# Minibinder interface with a YybH family protein

The target was a YybH family protein from Phenylobacterium sp.

Target sequence: MQAEQTRAESEIRAALDDWAGARRAKNADRVLAHFADDEVQFVMAPPLQFSGANAWGKDALEAWFATFDGPIGFEMAQLRVVASEEVAFCHFLGRLSATAVNGGPFSVWNRVTLGLRKIDGRWLIAHPTSPCRSIWTAVSGLRSIWSPNAGPPPASPEVHPRPDVSARRTRPGHRGRERRPGR

Starting binder: SLQARIMELLEENGGEFTPESEALVKELRDRMVEKARDNPKFQKAVRRMSDAELVAFYDRHGPHNKYIAVD

The predicted pose of the binder on its target:
Amino acid sequence: MQAEQTRAESEIRAALDDWAGARRAKNADRVLAHFADDEVQFVMAPPLQFSGANAWGKDALEAWFATFDGPIGFEMAQLRVVASEEVAFCHFLGRLSATAVNGGPFSVWNRVTLGLRKIDGRWLIAHPTSPCRSIWTAVSGLRSIWSPNAGPPPASPEVHPRPDVSARRTRPGHRGRERRPGR
Amino acid sequence: SLQARIMELLEENGGEFTPESEALVKELRDRMVEKARDNPKFQKAVRRMSDAELVAFYDRHGPHNKYIAVD
Repeated sequence: MQAEQTRAESEIRAALDDWAGARRAKNADRVLAHFADDEVQFVMAPPLQFSGANAWGKDALEAWFATFDGPIGFEMAQLRVVASEEVAFCHFLGRLSATAVNGGPFSVWNRVTLGLRKIDGRWLIAHPTSPCRSIWTAVSGLRSIWSPNAGPPPASPEVHPRPDVSARRTRPGHRGRERRPGR
Repeated sequence: SLQARIMELLEENGGEFTPESEALVKELRDRMVEKARDNPKFQKAVRRMSDAELVAFYDRHGPHNKYIAVD
């Protein structure tokens, strides 16, 4: 039981490393090979989600890759994996850096959560999501100045969530700025 | 804007495309292809996307990627 959970995490980390390499190489087929045939992606516009083998199709991925000069930088910071034998989730802070055609170099950070399933001996992404806005430098056209180490958070003294406190601590639009400078 | 109108029509019609929203998506696609006249890989991919894929693609990338933005 414990040894298989440790093996599952190692396998998932290896799969995500290959997925990251595929993104860096702008190899759409290799990227898509990491996704389950029944994967679901949420989108902001109606219909709010796509599902099935073409949920985030090769054409969209190739169009996006074609907007960059040269390879893409992609880093997964603070990757944490929670796995059982057949299902898992993970989350990380992703850094995308690239040179945009006609736009020069840029860097952006975002939040990523992945749901994974083990299917026919392979760990595949069944649900990718990136909640909340990214931190980007489109206004300046310069590198992002924020990083996971730029402003270390204070040690949190009370992190014992209560059901009511958790529901009230969700970020409806009147709490984000009070907790973090620079919001 | 063109994106904003497409989004309104989708919401009004339960997430379904209509002849009006299809015409607006065609205009969006045509602008993206014209802007990228020196990038045949991008043009090919944009032409091949379904209407729903193109709207999702533009929503995710267009506001923050000056190469894509046409609206």

All structures and outcomes here were predicted computationally, and no binding was measured.

## Helix 3 and the C-terminal loop

Taken on its own, the first edit, binder phenylalanine 42 to tyrosine, appeared to favor predicted binding, and this variant became the parent. The helix 3 ring stayed against target Ala63 and Thr67 but left Ala66. The binder resettled, its Arg60 gaining a hydrogen bond to target Gln41 and its His61 losing one to target Trp64. The added hydroxyl found no partner, so the benefit may have been indirect.

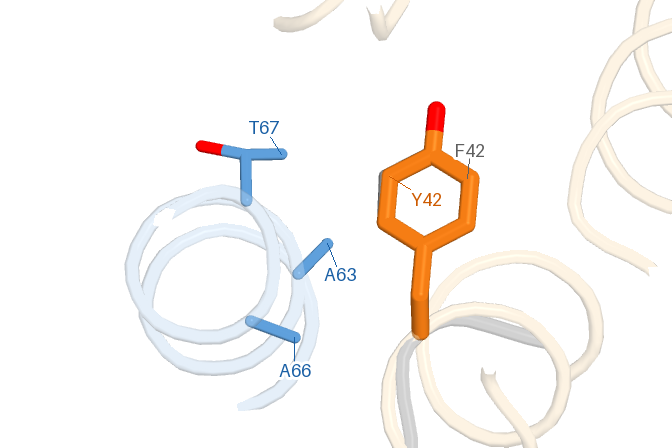
Phenylalanine 42 to tyrosine near target Ala63, Ala66 and Thr67, with the old binder overlaid on the new pose (old side chain gray, new orange, target blue). In every panel, a dashed line is a polar contact in that particular model; some don't hold up in repeat predictions, and the text doesn't count them.

The takeaway for lysine 66 to aspartate was that predicted binding held steady, and the parent was kept. Neither side chain made lasting contact with the target, which probably explains why reversing the charge mattered little.

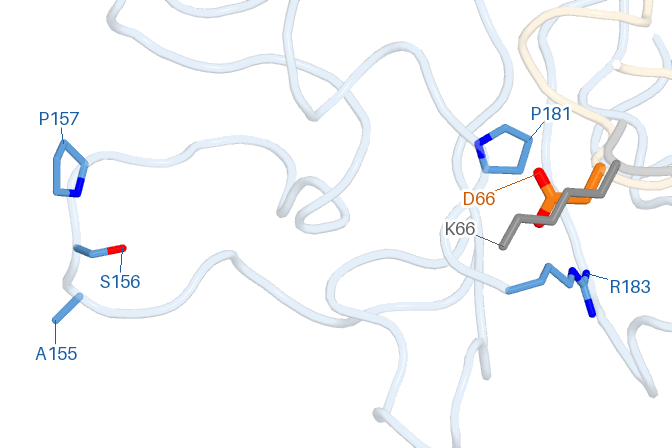
Lysine 66 to aspartate, with target Pro157, Pro181 and Arg183.

The histidine 64 to methionine variant paralleled the parent in modelled binding and was set aside. Histidine had no stable partner at this loop position, and the flexible methionine only grazed target Trp136.

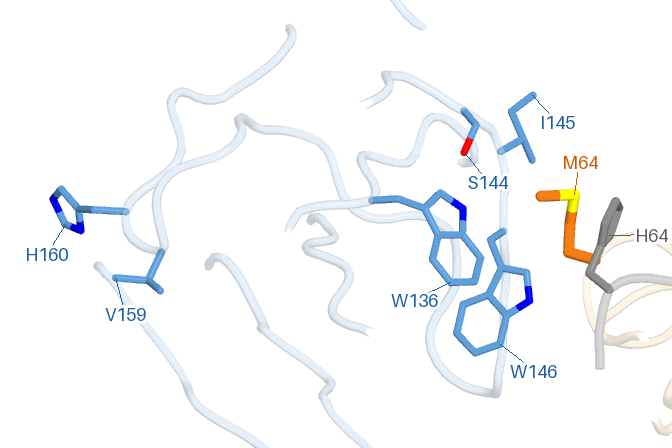
Histidine 64 to methionine, with target Trp136, Trp146 and His160.

## Helices 3 and 4

Taken together, alanine 52 to serine and glutamate 53 to leucine appeared to strongly disfavor predicted binding. In helix 4, Ser52 sat closer to target Phe50, and Leu53 lay against target Phe50, Ala55 and Trp56. Removing the glutamate ended a like-charge approach to target Asp59, but also cost hydrogen bonds to the backbone of target Gly57 and Ala60. Neither edit could be blamed separately.

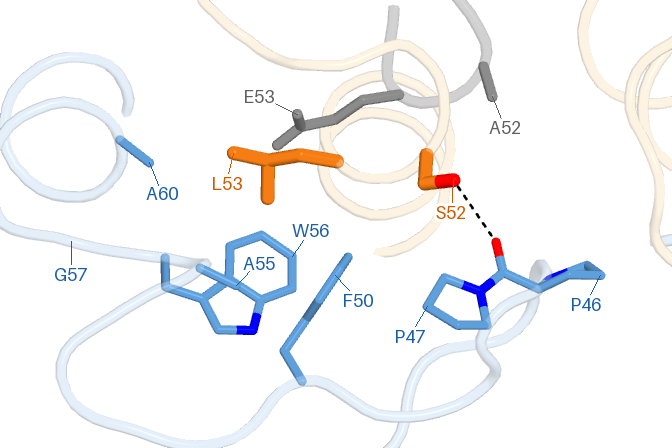
Alanine 52 to serine and glutamate 53 to leucine, with target Phe50, Trp56 and Gly57.

For alanine 45 to lysine, predicted binding deteriorated sharply. The lysine kept alanine's contacts with target Asp59, Glu62 and Ala63, and even formed salt bridges to both acids. The binder shifted, however, and its Glu53 lost the hydrogen bond to target Gly57. A long side chain may have fitted poorly where helix 3 met the target helix.

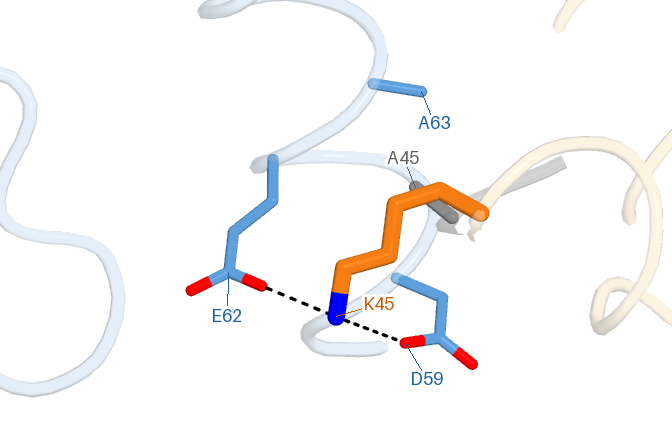
Alanine 45 to lysine, with target Asp59, Glu62 and Ala63.

The arginine 60 to isoleucine variant matched the parent in computed binding and was not kept. Isoleucine still leaned on target Trp56 and traded the hydrogen bond to target Gln41 for contact with Val165, suggesting that bond was dispensable.

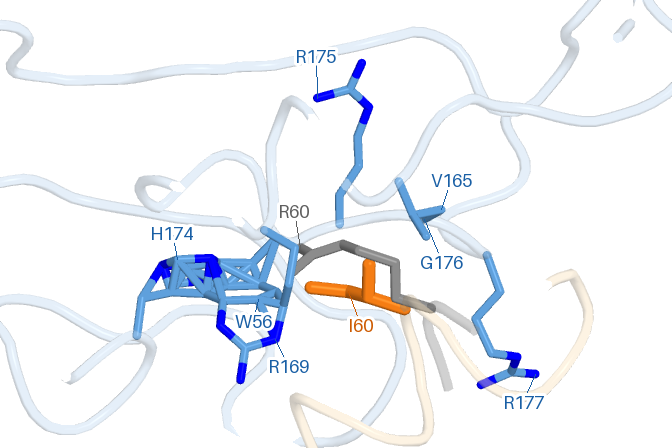
Arginine 60 to isoleucine, with target Trp56 and Val165.

As a pair, tyrosine 42 to leucine and lysine 66 to glutamate weighed heavily against predicted binding. Leu42 reached only target Ala63, and both it and binder Tyr67 lost touch with target Thr67. Position 66 remained unengaged and had tolerated an acid before, so losing the ring was the likelier cause.

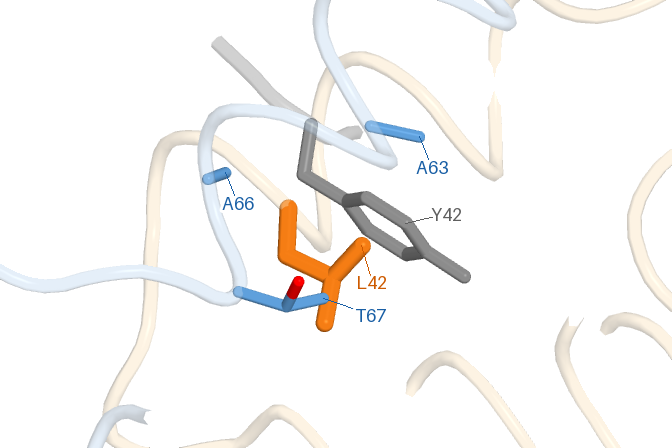
Tyrosine 42 to leucine, with target Ala63, Ala66 and Thr67.

With glutamate 53 to arginine and histidine 61 to lysine, predicted binding held steady, and the parent stayed. Arg53 lay along target Phe50, Trp56 and Ala60 and hydrogen-bonded to the Trp56 backbone. Lys61 gave up histidine's contacts with target Trp56 and Trp64, so gains and losses may have cancelled.

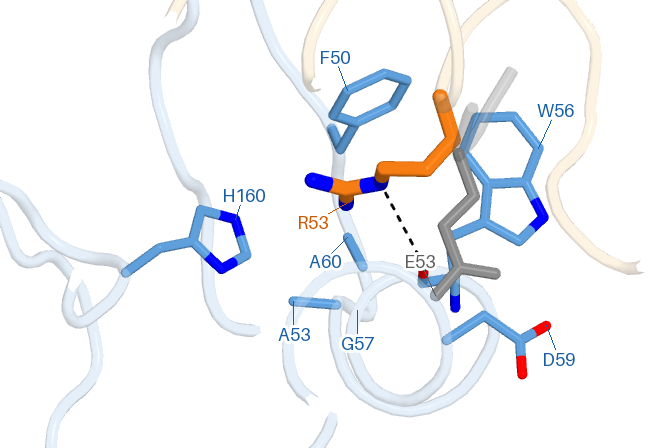
Glutamate 53 to arginine, with target Phe50, Trp56 and Ala60.

## Position 64 and the surrounding interface

The variant combining alanine 45 to glycine with histidine 64 to phenylalanine outperformed the parent in predicted binding and replaced it. Gly45 only brushed target Asp59 and Ala63, while Phe64 gave the loop contacts with target Trp136, Arg175 and Gly176. Binder His61 and Asn65 gained hydrogen bonds to target Trp64 and Thr67, respectively, and binder Glu53 drew away from target Asp59. Aromatic rings suit tryptophan and arginine neighbors, but the glycine may also have helped the binder settle.

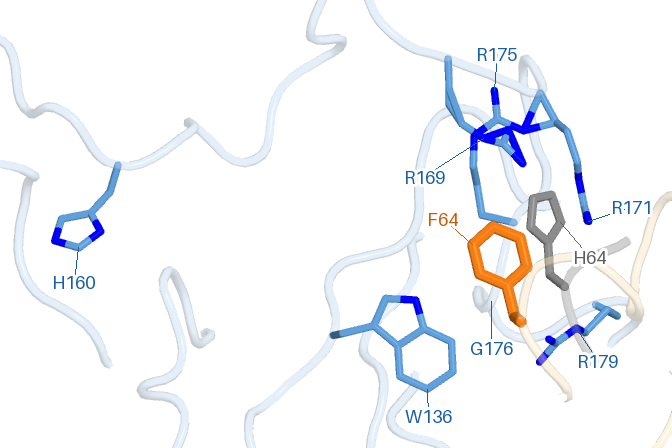
Histidine 64 to phenylalanine, with target Trp136, Arg175 and Gly176.

Taken together, phenylalanine 64 to leucine and asparagine 65 to phenylalanine appeared to strongly disfavor modelled binding. Leu64 retained only target Trp136. Phe65 met target Phe68, Phe106 and Trp136 but could not keep asparagine's hydrogen bond to target Thr67, and binder Glu53 again approached target Asp59. The new aromatic contacts apparently did not compensate.

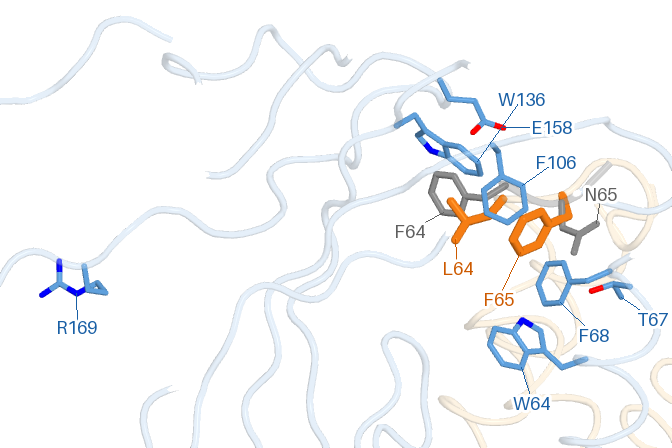
Phenylalanine 64 to leucine and asparagine 65 to phenylalanine, with target Thr67, Phe68, Phe106 and Trp136.

The takeaway for aspartate 59 to tyrosine with phenylalanine 64 to tryptophan was little change in predicted binding, so neither was kept. Binder Tyr59 extended aspartate's contact with target Met44 to Ala45, perhaps offsetting the bulkier ring at 64, which merely skimmed target Trp136.

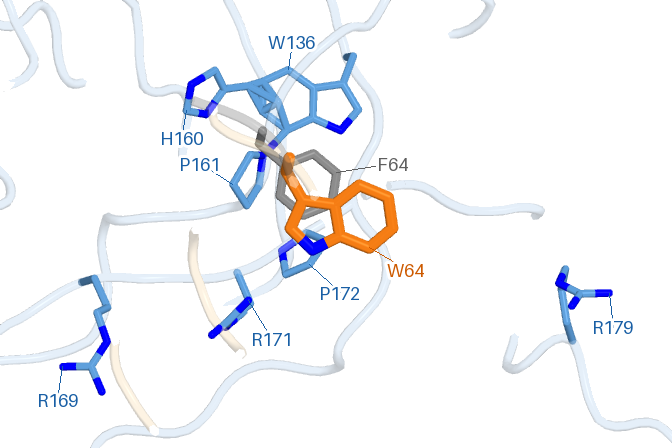
Phenylalanine 64 to tryptophan, with target Trp136, Arg169 and Arg171.

The variant with glutamate 53 to threonine and lysine 66 to aspartate surpassed the parent in predicted binding and became the new parent. Like the glutamate before it, Thr53 only lightly touched the target around Phe50 and Trp56, but it brought no charge near target Asp59. Asp66 now met target Pro172, binder Met7 reached target Met44, and binder Phe64 rested on target Arg177. The aspartate alone had been neutral, hinting at a role for threonine, though that was on an earlier parent.

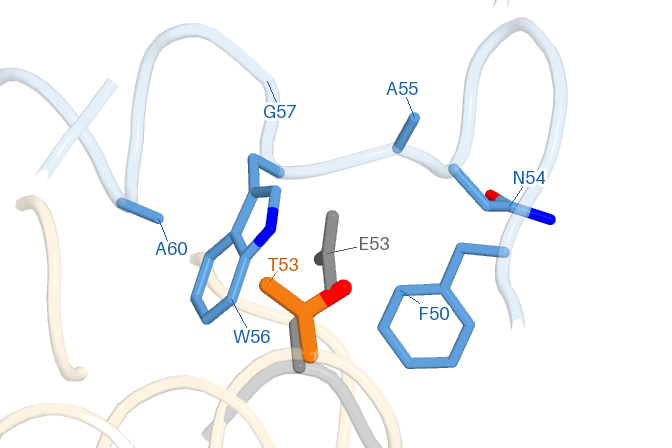
Glutamate 53 to threonine, with target Phe50, Asn54, Trp56 and Ala60.

Together, glycine 15 to isoleucine and phenylalanine 64 to glutamate appeared to disfavor predicted binding. Ile15, in the loop after helix 1, sat more firmly on target Pro46 and Pro47. Glu64 lost the ring's contact with target Arg177 and only grazed Arg133, while binder Met7 and Asp59 both left target Met44. Either edit could have been responsible.

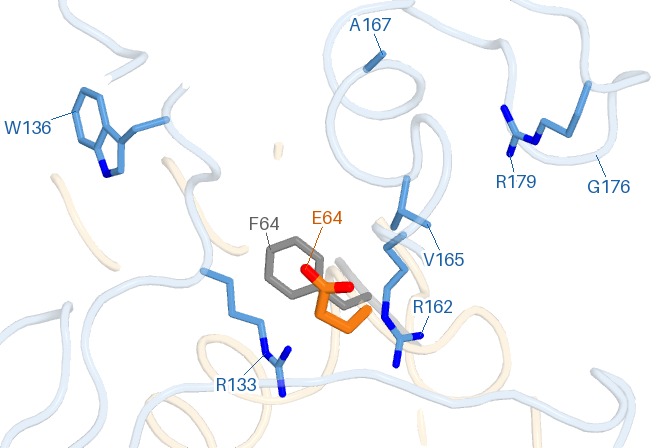
Phenylalanine 64 to glutamate, with target Arg133, Trp136 and Arg179.

## The helical contact face

For alanine 56 to serine, computed binding held steady, and the parent was retained. Serine preserved alanine's contacts with target Val43 and Phe50 and hydrogen-bonded to target Trp56, so this hydrophobic spot seemed to tolerate a small polar group.

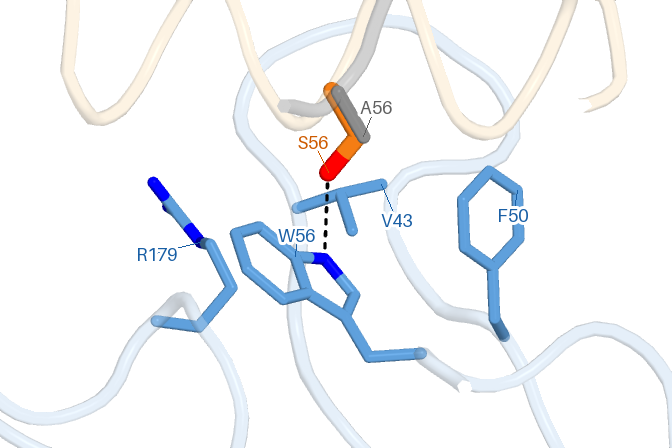
Alanine 56 to serine, with target Val43, Phe50 and Trp56.

The variant with lysine 41 to arginine and phenylalanine 57 to leucine fell far below the parent in predicted binding. Position 41 hardly reached target Ala66 with either residue. Leu57 kept target Trp56 and Ala60 but lost Ala63 and Trp64, and binder Arg60 and His61 slipped off target Trp56 and Trp64, respectively. The smaller side chain probably left this patch underfilled.

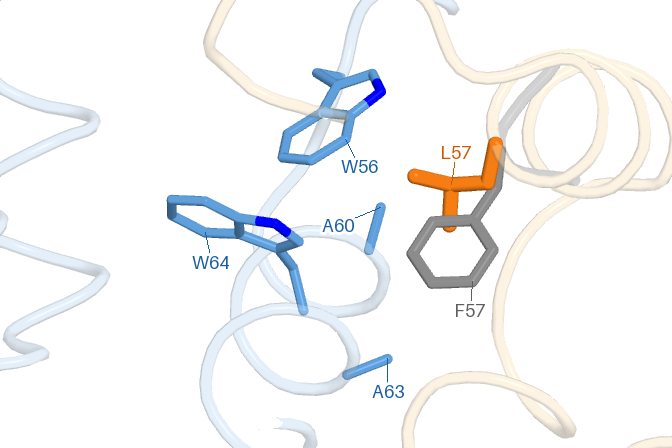
Phenylalanine 57 to leucine, with target Trp56, Ala60, Ala63 and Trp64.

Combined, phenylalanine 57 to valine and arginine 60 to tyrosine appeared to strongly disfavor predicted binding. The complex could not be modelled reliably, leaving the new contacts unknown. Position 60 had earlier accepted isoleucine, so suspicion fell on losing the ring between the target's tryptophans, although the tyrosine may have contributed.

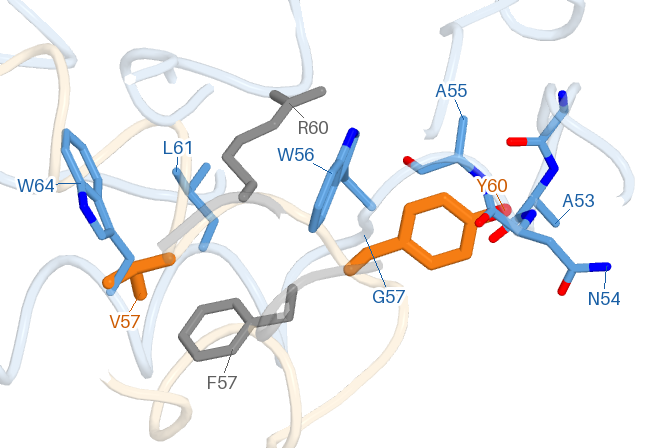
Phenylalanine 57 to valine and arginine 60 to tyrosine, overlaid on the parent's pose, with target Trp56, Leu61 and Trp64.

With arginine 48 to asparagine and threonine 53 to tyrosine, predicted binding deteriorated. Asn48 reduced a salt bridge with target Asp59 to a hydrogen bond. Tyr53 added packing and backbone hydrogen bonds around target Trp56, but binder Met49 left target Asp59 and binder Phe57 left target Ala63. The lost charge pair, the added bulk or both may have hurt.

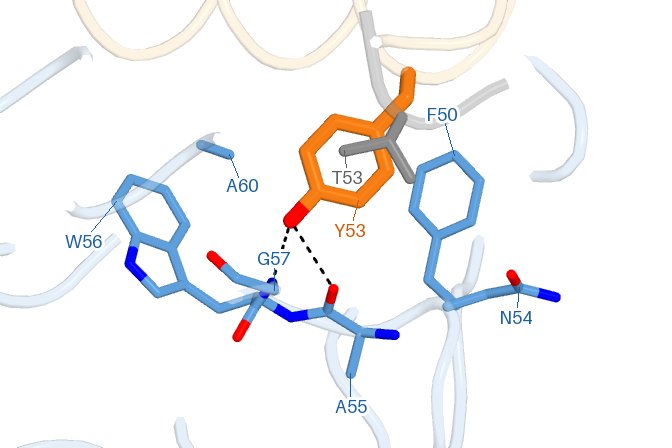
Threonine 53 to tyrosine, with target Phe50, Ala55, Trp56 and Gly57.

The glutamate 11 to methionine variant paralleled the parent in modelled binding and was not kept. Both helix 1 side chains rested on target Pro46, a contact that seemed indifferent to charge.

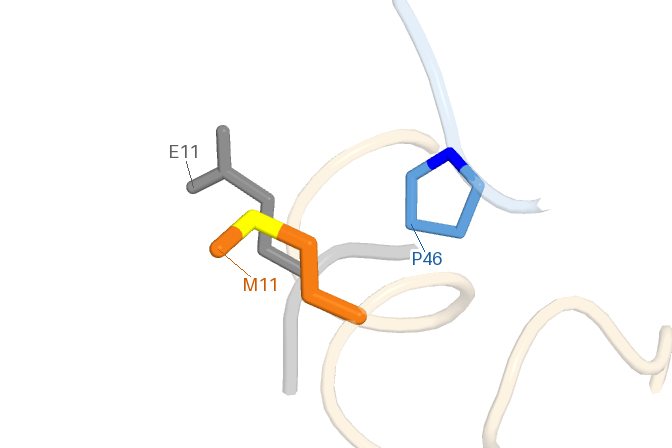
Glutamate 11 to methionine, with target Pro46.

## What the target wants from a binder

The best design carried Tyr42, Gly45, Thr53, Phe64 and Asp66. Its interface was modelled confidently, and its predicted binding was far better than the starting binder's.

Final binder: SLQARIMELLEENGGEFTPESEALVKELRDRMVEKARDNPKYQKGVRRMSDATLVAFYDRHGPFNDYIAVD

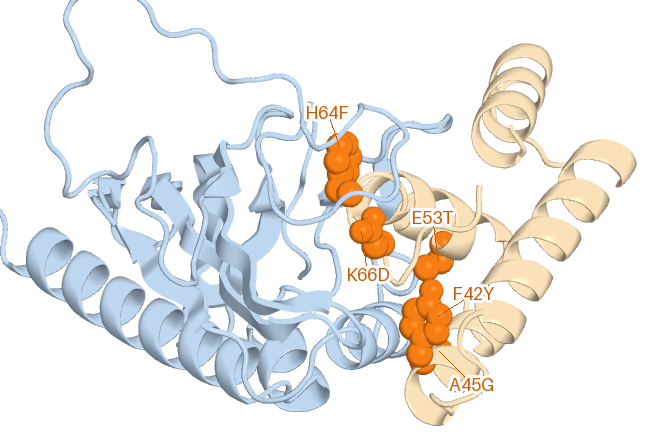
The final complex, with the target pale blue, the binder pale orange and the changed side chains as orange spheres.

The predictions favored aromatic rings against the target helix: binder Phe57 spanning target Trp56, Ala60, Ala63 and Trp64, and binder Tyr42 over target Ala63 and Thr67. They favored small residues at binder positions 45 and 56, and threonine at 53 and phenylalanine at 64, although those two arrived in paired edits. The best design also kept binder Arg48 paired with target Asp59, and hydrogen bonds from binder His61 and Asn65 to target Trp64 and Thr67. Binder positions 11, 60 and 66 were more permissive.

The predictions argued against lysine at binder position 45 and, from paired edits, against smaller aliphatic residues at 42 or 57. New salt bridges or hydrophobic contacts often failed to help when existing contacts were lost.